Biochemist: The target is the molybdopterin synthase sulfur carrier subunit from a Candidatus Geothermarchaeota archaeon: MRVIIRVYMTLIGKLGWSTKEYTFDRDEIKFLKLVESDPSLYNAIKKYEGDRWRPIILVNGRHIEFLGGFEAVLKDGDSISIFPPLAGG

The starting binder is a nanobody: QVQLQESGGGLVQPGGSLRLSCAASGSVSSIMLYGWYRQPPGKQREWVATIVGPDITFYADSVKGRFAISRDNAKNTVYLQMNDLKPEDTAVYYCNALTYREPSWGQGTQVTVSS

Predicted complex (target, then binder):
């Protein structure tokens, strides 16, 4: 299976890429498992854990919390968009 | 809290156009993204479109090329321009705003496309 992740804004500098393809020898994968397979991505997302600041994560344009959050099941051809927290102030 | 109010729904013939508006009030500076969802009769609510920041947009396959999401930051208003409407577009349309902590939903506006 293949999943494409696009990152935006300050995440590009933190990760050193804007688009990255992930491939796995399986039919589906949980988002958490994908993120754990890439330590740089894991660290970039995990440091926003908690109530205060969260990255925006879209799966095919739909916010991931409507799909189960980190437990969201990804399939072949899914496109993920990740933004840093955009709250003002 | 953020409050959302949709408007612009109505009855339209197939092939026609409508523009939905969603006015945001309250803690609007905390809004990170807006979305449009719809609930067709007897079906679950389904995603239609998302806008992040001023101009990064995403669409469901069923509406690509026909619908356009946009926003006016000065008015704290998000729009859904719906063109080439079809009977299957009949639904209650909901505006959604995602803040740092929680999503907010509007009350919905009815769109009916006559067969």

With each chain numbered sequentially, what does the site look like?

Structural biologist: It includes the target's G50–R54 and N60–H63 loops, strand residues Y8, I56, L58, S81 and F83, helical E65 and F66, and the P85–G89 tail. All structures and binding effects here come from prediction, not laboratory measurement. The starting nanobody, the current lead, has no reliable pose.

Biochemist: Should I worry about F58Y, in the binder's CDR2?

Structural biologist: Yes, binding is predicted to worsen. The mutation adds a hydroxyl to the ring, but neither version docks convincingly, so contacts can't explain the drop.

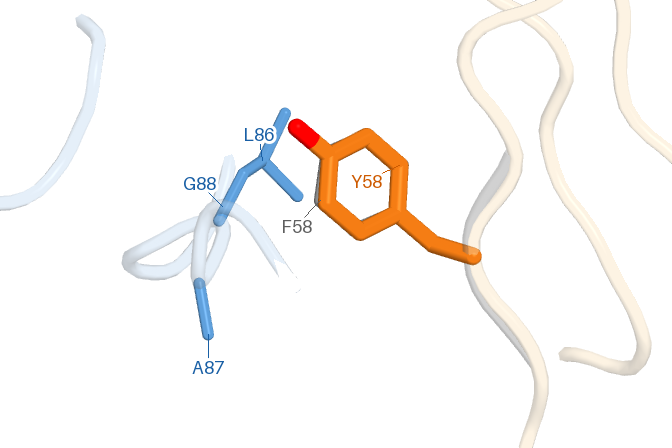
F58Y near target L86, A87 and G88, with the old binder overlaid on the new pose; old side chains are gray, new ones orange and target residues blue. These views use one predicted model apiece and draw its polar contacts as dashes; the text follows the consensus of the predictions, so the two can differ.

Biochemist: Would T50D+L98K help or hurt?

Structural biologist: Hurt, by prediction. It puts an acid in CDR2 and a base in CDR3. Charges are costly to bury, but with the pose unresolved I can't blame either.

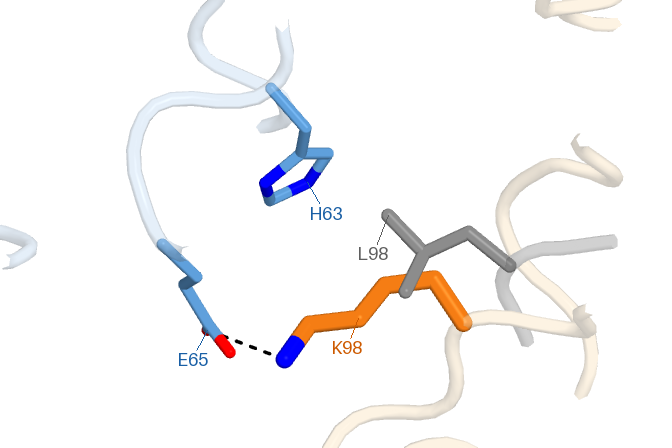
L98K with target H63 and E65.

Biochemist: What does M32V+N96I do?

Structural biologist: Nothing, as modelled. Branched hydrophobic side chains at these CDR1 and CDR3 positions leave the placement just as uncertain.

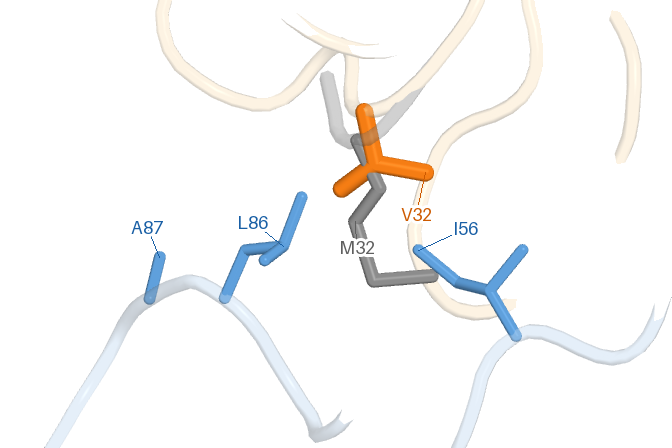
M32V with target I56, L86 and A87.

Biochemist: Up, down or flat after Y100G?

Structural biologist: Flat, in the prediction. CDR3 loses an entire aromatic side chain, though without a defined interface that says little about the ring's worth.

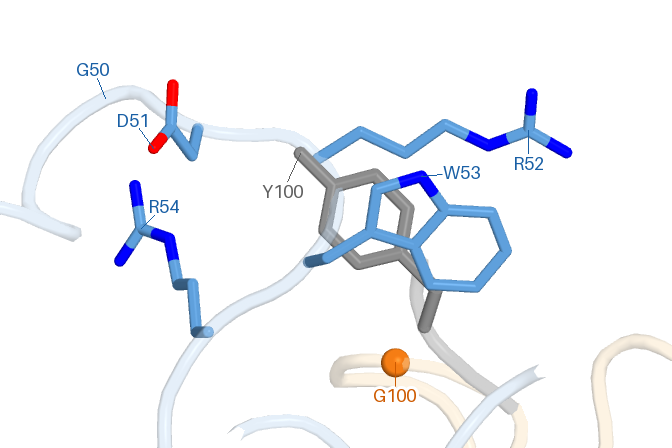
Y100G with target G50 through R54.

Biochemist: What does L98G+P103S do to binding?

Structural biologist: It weakens predicted binding. Both mutations could make CDR3 floppier, but there is no trustworthy pose to check that against.

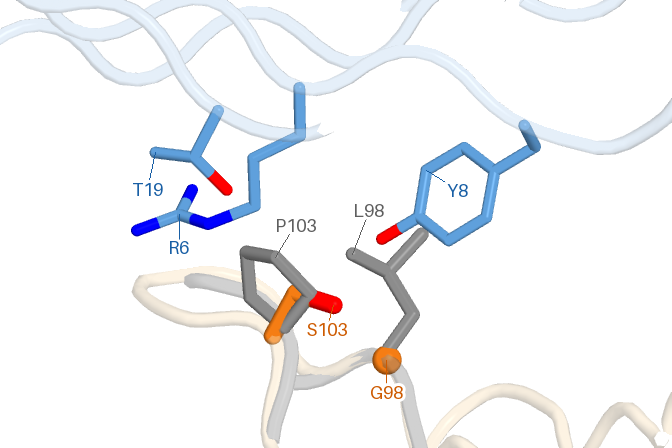
L98G+P103S near target R6, Y8 and T19, with the old binder overlaid on the new pose.

Biochemist: Is F58S cause for concern?

Structural biologist: Yes, computed binding falls, and docking stays unsettled. Since tyrosine also does worse here, the position may prefer a purely nonpolar ring.

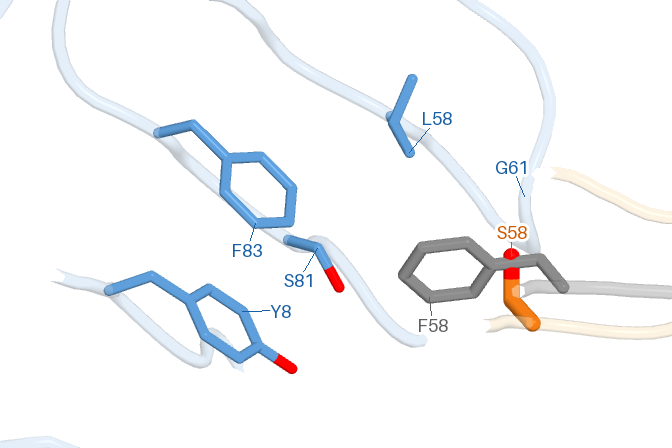
F58S with target Y8, L58, G61, S81 and F83.

Biochemist: Does N96D+L98F help or hurt?

Structural biologist: It's expected to hurt. CDR3 gains a negative charge and a bulky ring together, and no dependable contacts tell me which matters.

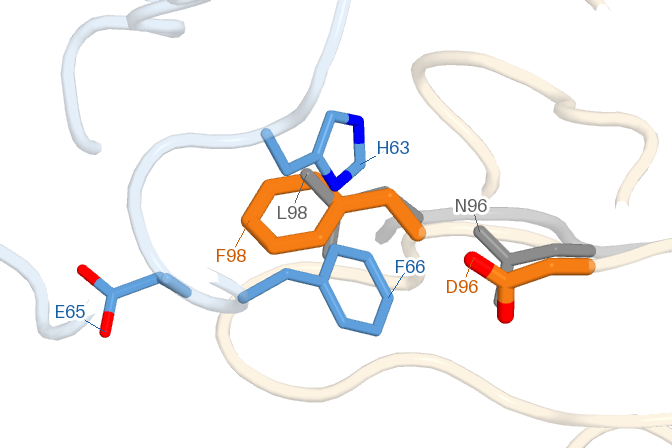
N96D+L98F with target H63, E65 and F66.

Biochemist: Your shortest verdict on Y100F?

Structural biologist: No predicted change. Removing the hydroxyl leaves the nanobody without a clear placement, so the starting sequence remains the current lead.

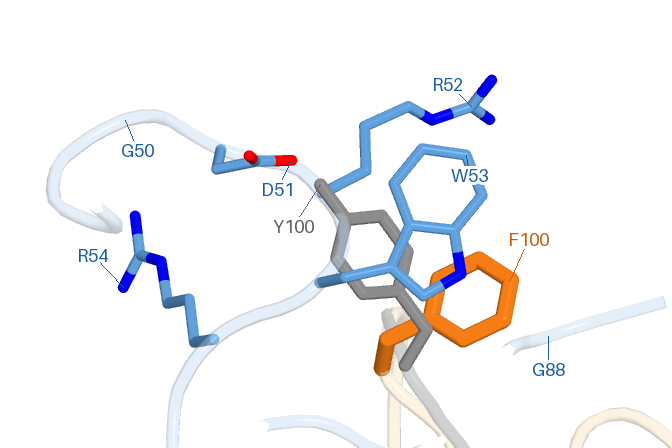
Y100F with target G50 through R54 and G88.

Biochemist: Is binding up, down or flat with M32Q?

Structural biologist: Sharply up, by prediction, and a credible pose appears. In CDR1, Q32 rests against target I56 and hydrogen-bonds to the backbone of target L86. Glutamine has about methionine's reach but ends in an amide. That plausibly fixes the binder's position through a bond that neither methionine nor the earlier valine can offer. This mutant becomes the current lead.

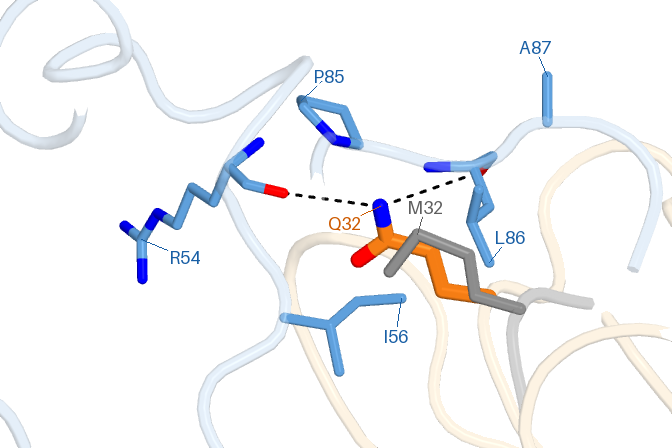
M32Q with target R54, I56, P85, L86 and A87.

Biochemist: What is the effect of adding S29F+S30Y, also in CDR1?

Structural biologist: It strengthens predicted binding. S29 had just a main-chain hydrogen bond to target G88. F29 keeps it and adds contact with target W53 and A87. S30 had no lasting partner, whereas Y30 lies against target R52 and W53.

Elsewhere, binder I31 gains a main-chain bond to target G88, binder W47 meets target R62, and the backbone of binder Y100 bonds to target R54. The rings probably cover tryptophan and arginine surfaces that serines are too small to reach, though I can't divide the credit. Both go into the current lead.

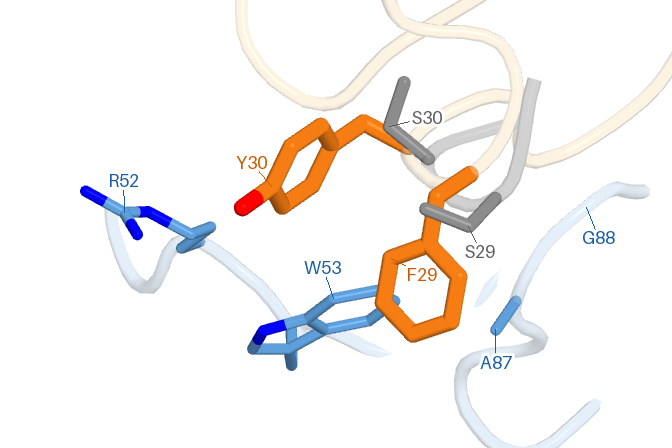
S29F+S30Y with target R52, W53, A87 and G88.

Biochemist: I'm worried L33V might wreck binding. Should I be?

Structural biologist: No, predicted binding stays about level. The shorter valine in CDR1 still touches target H63, as leucine does. Binder Y37 picks up target F66 and binder T50 picks up target L58, without a net gain. Either aliphatic side chain seems adequate, and the current lead keeps leucine.

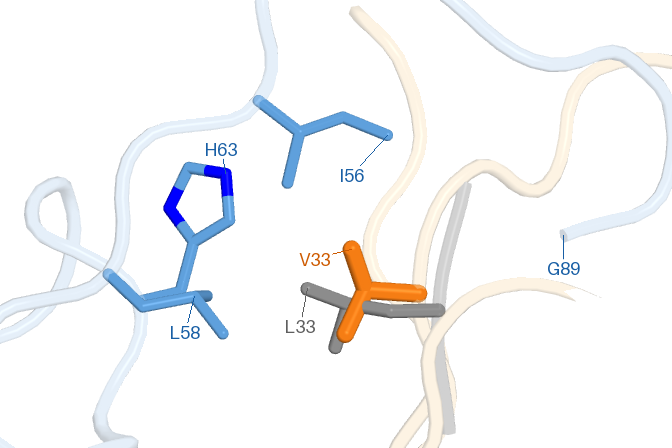
L33V with target I56, L58, H63 and G89.

Biochemist: Would T50L+G53A, in CDR2, help or hurt?

Structural biologist: Hurt badly, in the model, and the pose is no longer reliable. In the current lead, T50 hydrogen-bonds to the backbone of target G61, and G53 pairs its main chain with target G89. Leucine lacks threonine's hydroxyl, while alanine's methyl could crowd the tail or restrict the loop. Either might be responsible, so both positions stay as they were.

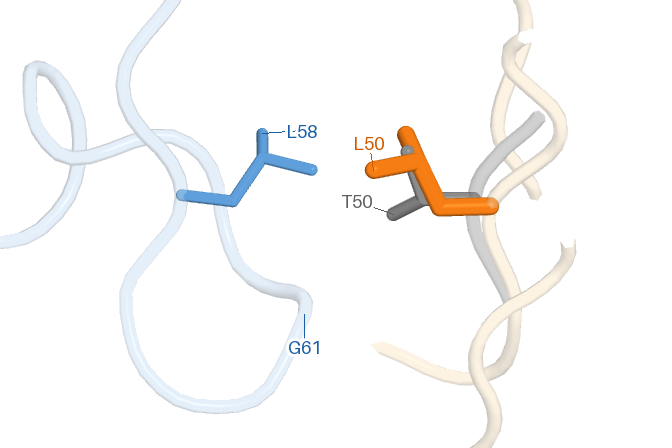
T50L with target L58 and G61.

Biochemist: A verdict on L98M?

Structural biologist: Improvement, as predicted. L98 in CDR3 touches target H63, while M98 reaches both H63 and F66. Binder Y37 also meets F66, and binder R101 settles against target R54 and E65, although binder Y100's backbone bond to R54 goes.

A flexible, unbranched, nonpolar chain may fit best between those two rings. Lysine, glycine and phenylalanine all appeared in poorer mutants, but with second mutations and no firm pose, so they are weak comparisons. M98 joins the current lead.

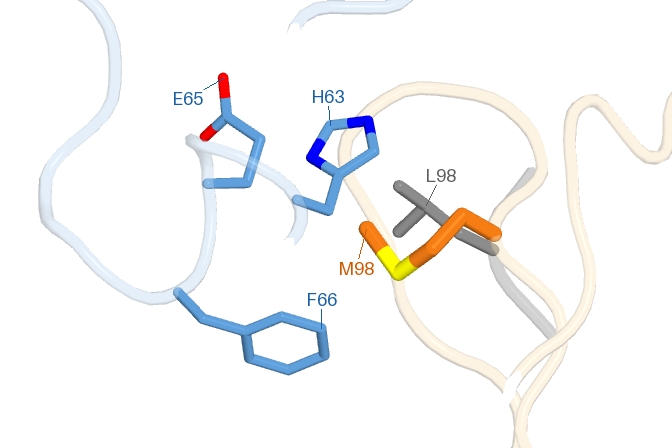
L98M with target H63, E65 and F66.

Biochemist: Up, down or flat for F58S+Y100N?

Structural biologist: Far down, computationally. F58 spreads across target L58, G61, S81 and F83, whereas serine only grazes G61. Y100 lies along target D51, R52 and R54, and asparagine retains only R52. CDR1 shifts too: I31 loses its bond to target G88, and Q32 trades the backbone of target L86 for that of R54.

Stripping away two broad rings likely loosens the whole interface. F58S was unfavorable alone, while the earlier mutations at 100 were neutral before there was a pose, so Y100N's share is uncertain. The current lead stands.

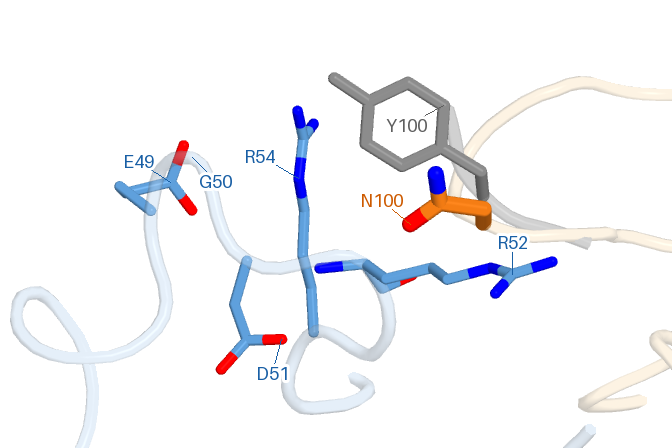
Y100N with target E49, G50, D51, R52 and R54.

Biochemist: What does R101I, in CDR3, do to binding?

Structural biologist: Nothing notable; predicted binding holds steady. R101 forms a salt bridge with target E65 but also sits near the positive charge of target R54. Isoleucine keeps contact with both and gives up attraction and repulsion together, which may roughly cancel. The current lead retains arginine.

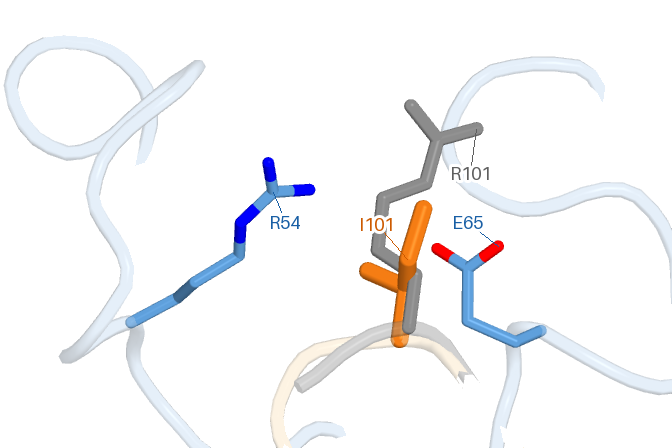
R101I with target R54 and E65.

Biochemist: Should I be nervous about I31H, in CDR1?

Structural biologist: Yes, binding is predicted to worsen greatly. I31 makes main-chain hydrogen bonds to target G88 and G89. H31 loses them and leans on target L86 instead. Binder F29 also loses its contacts with target W53 and A87 and its bond to G88. Although isoleucine's bonds come from its backbone, its side chain apparently helps hold the loop in a shape that histidine doesn't support.

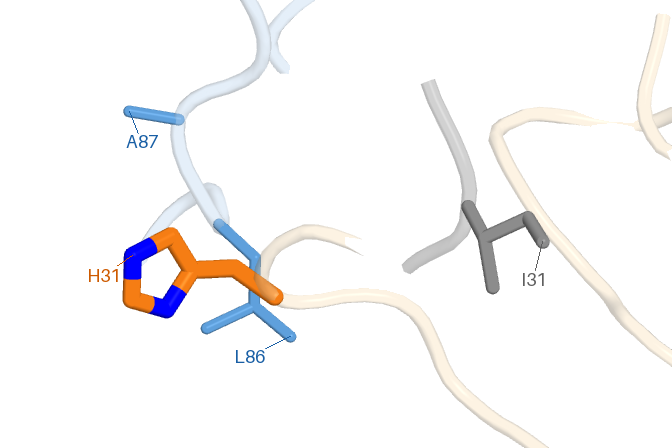
I31H near target L86 and A87, with the old binder overlaid on the new pose.

Biochemist: Which design comes out best overall?

Structural biologist: The one carrying S29F+S30Y+M32Q+L98M, which has a confidently modelled interface and far better predicted binding than the start: QVQLQESGGGLVQPGGSLRLSCAASGSVFYIQLYGWYRQPPGKQREWVATIVGPDITFYADSVKGRFAISRDNAKNTVYLQMNDLKPEDTAVYYCNAMTYREPSWGQGTQVTVSS

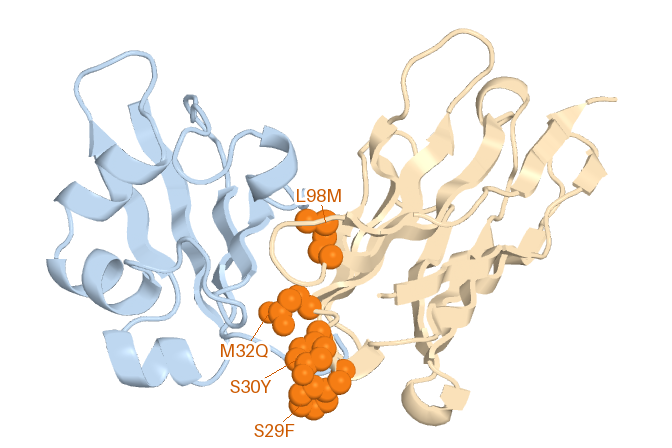
The final complex, with the target pale blue, the binder pale orange and side chains that differ from the start as orange spheres.

Biochemist: So what does this target want from a binder?

Structural biologist: The predictions favor a hydrogen-bonded grip on its tail. That means glutamine at binder 32 for the target's L86 backbone, with the main chains of binder F29, I31 and G53, plus framework R71, engaging target G88 and G89. Binder T50 adds a bond to the target's G61 backbone.

Around that, they favor broad and mostly nonpolar contact. Rings at binder 29 and 30 cover target W53, and Y100 lies along the same loop. Binder F58, with V52 and I56, covers the strand surface around target F83. Methionine at binder 98 spans target H63 and F66, with binder Y37, P103 and W105 also surrounding F66. Binder 33 tolerates valine, and 101 can do without its charge.

They argue against histidine at binder 31, serine or tyrosine at 58, and the combinations T50L+G53A and F58S+Y100N. Above all, avoid disturbing the loops that hold the target's tail.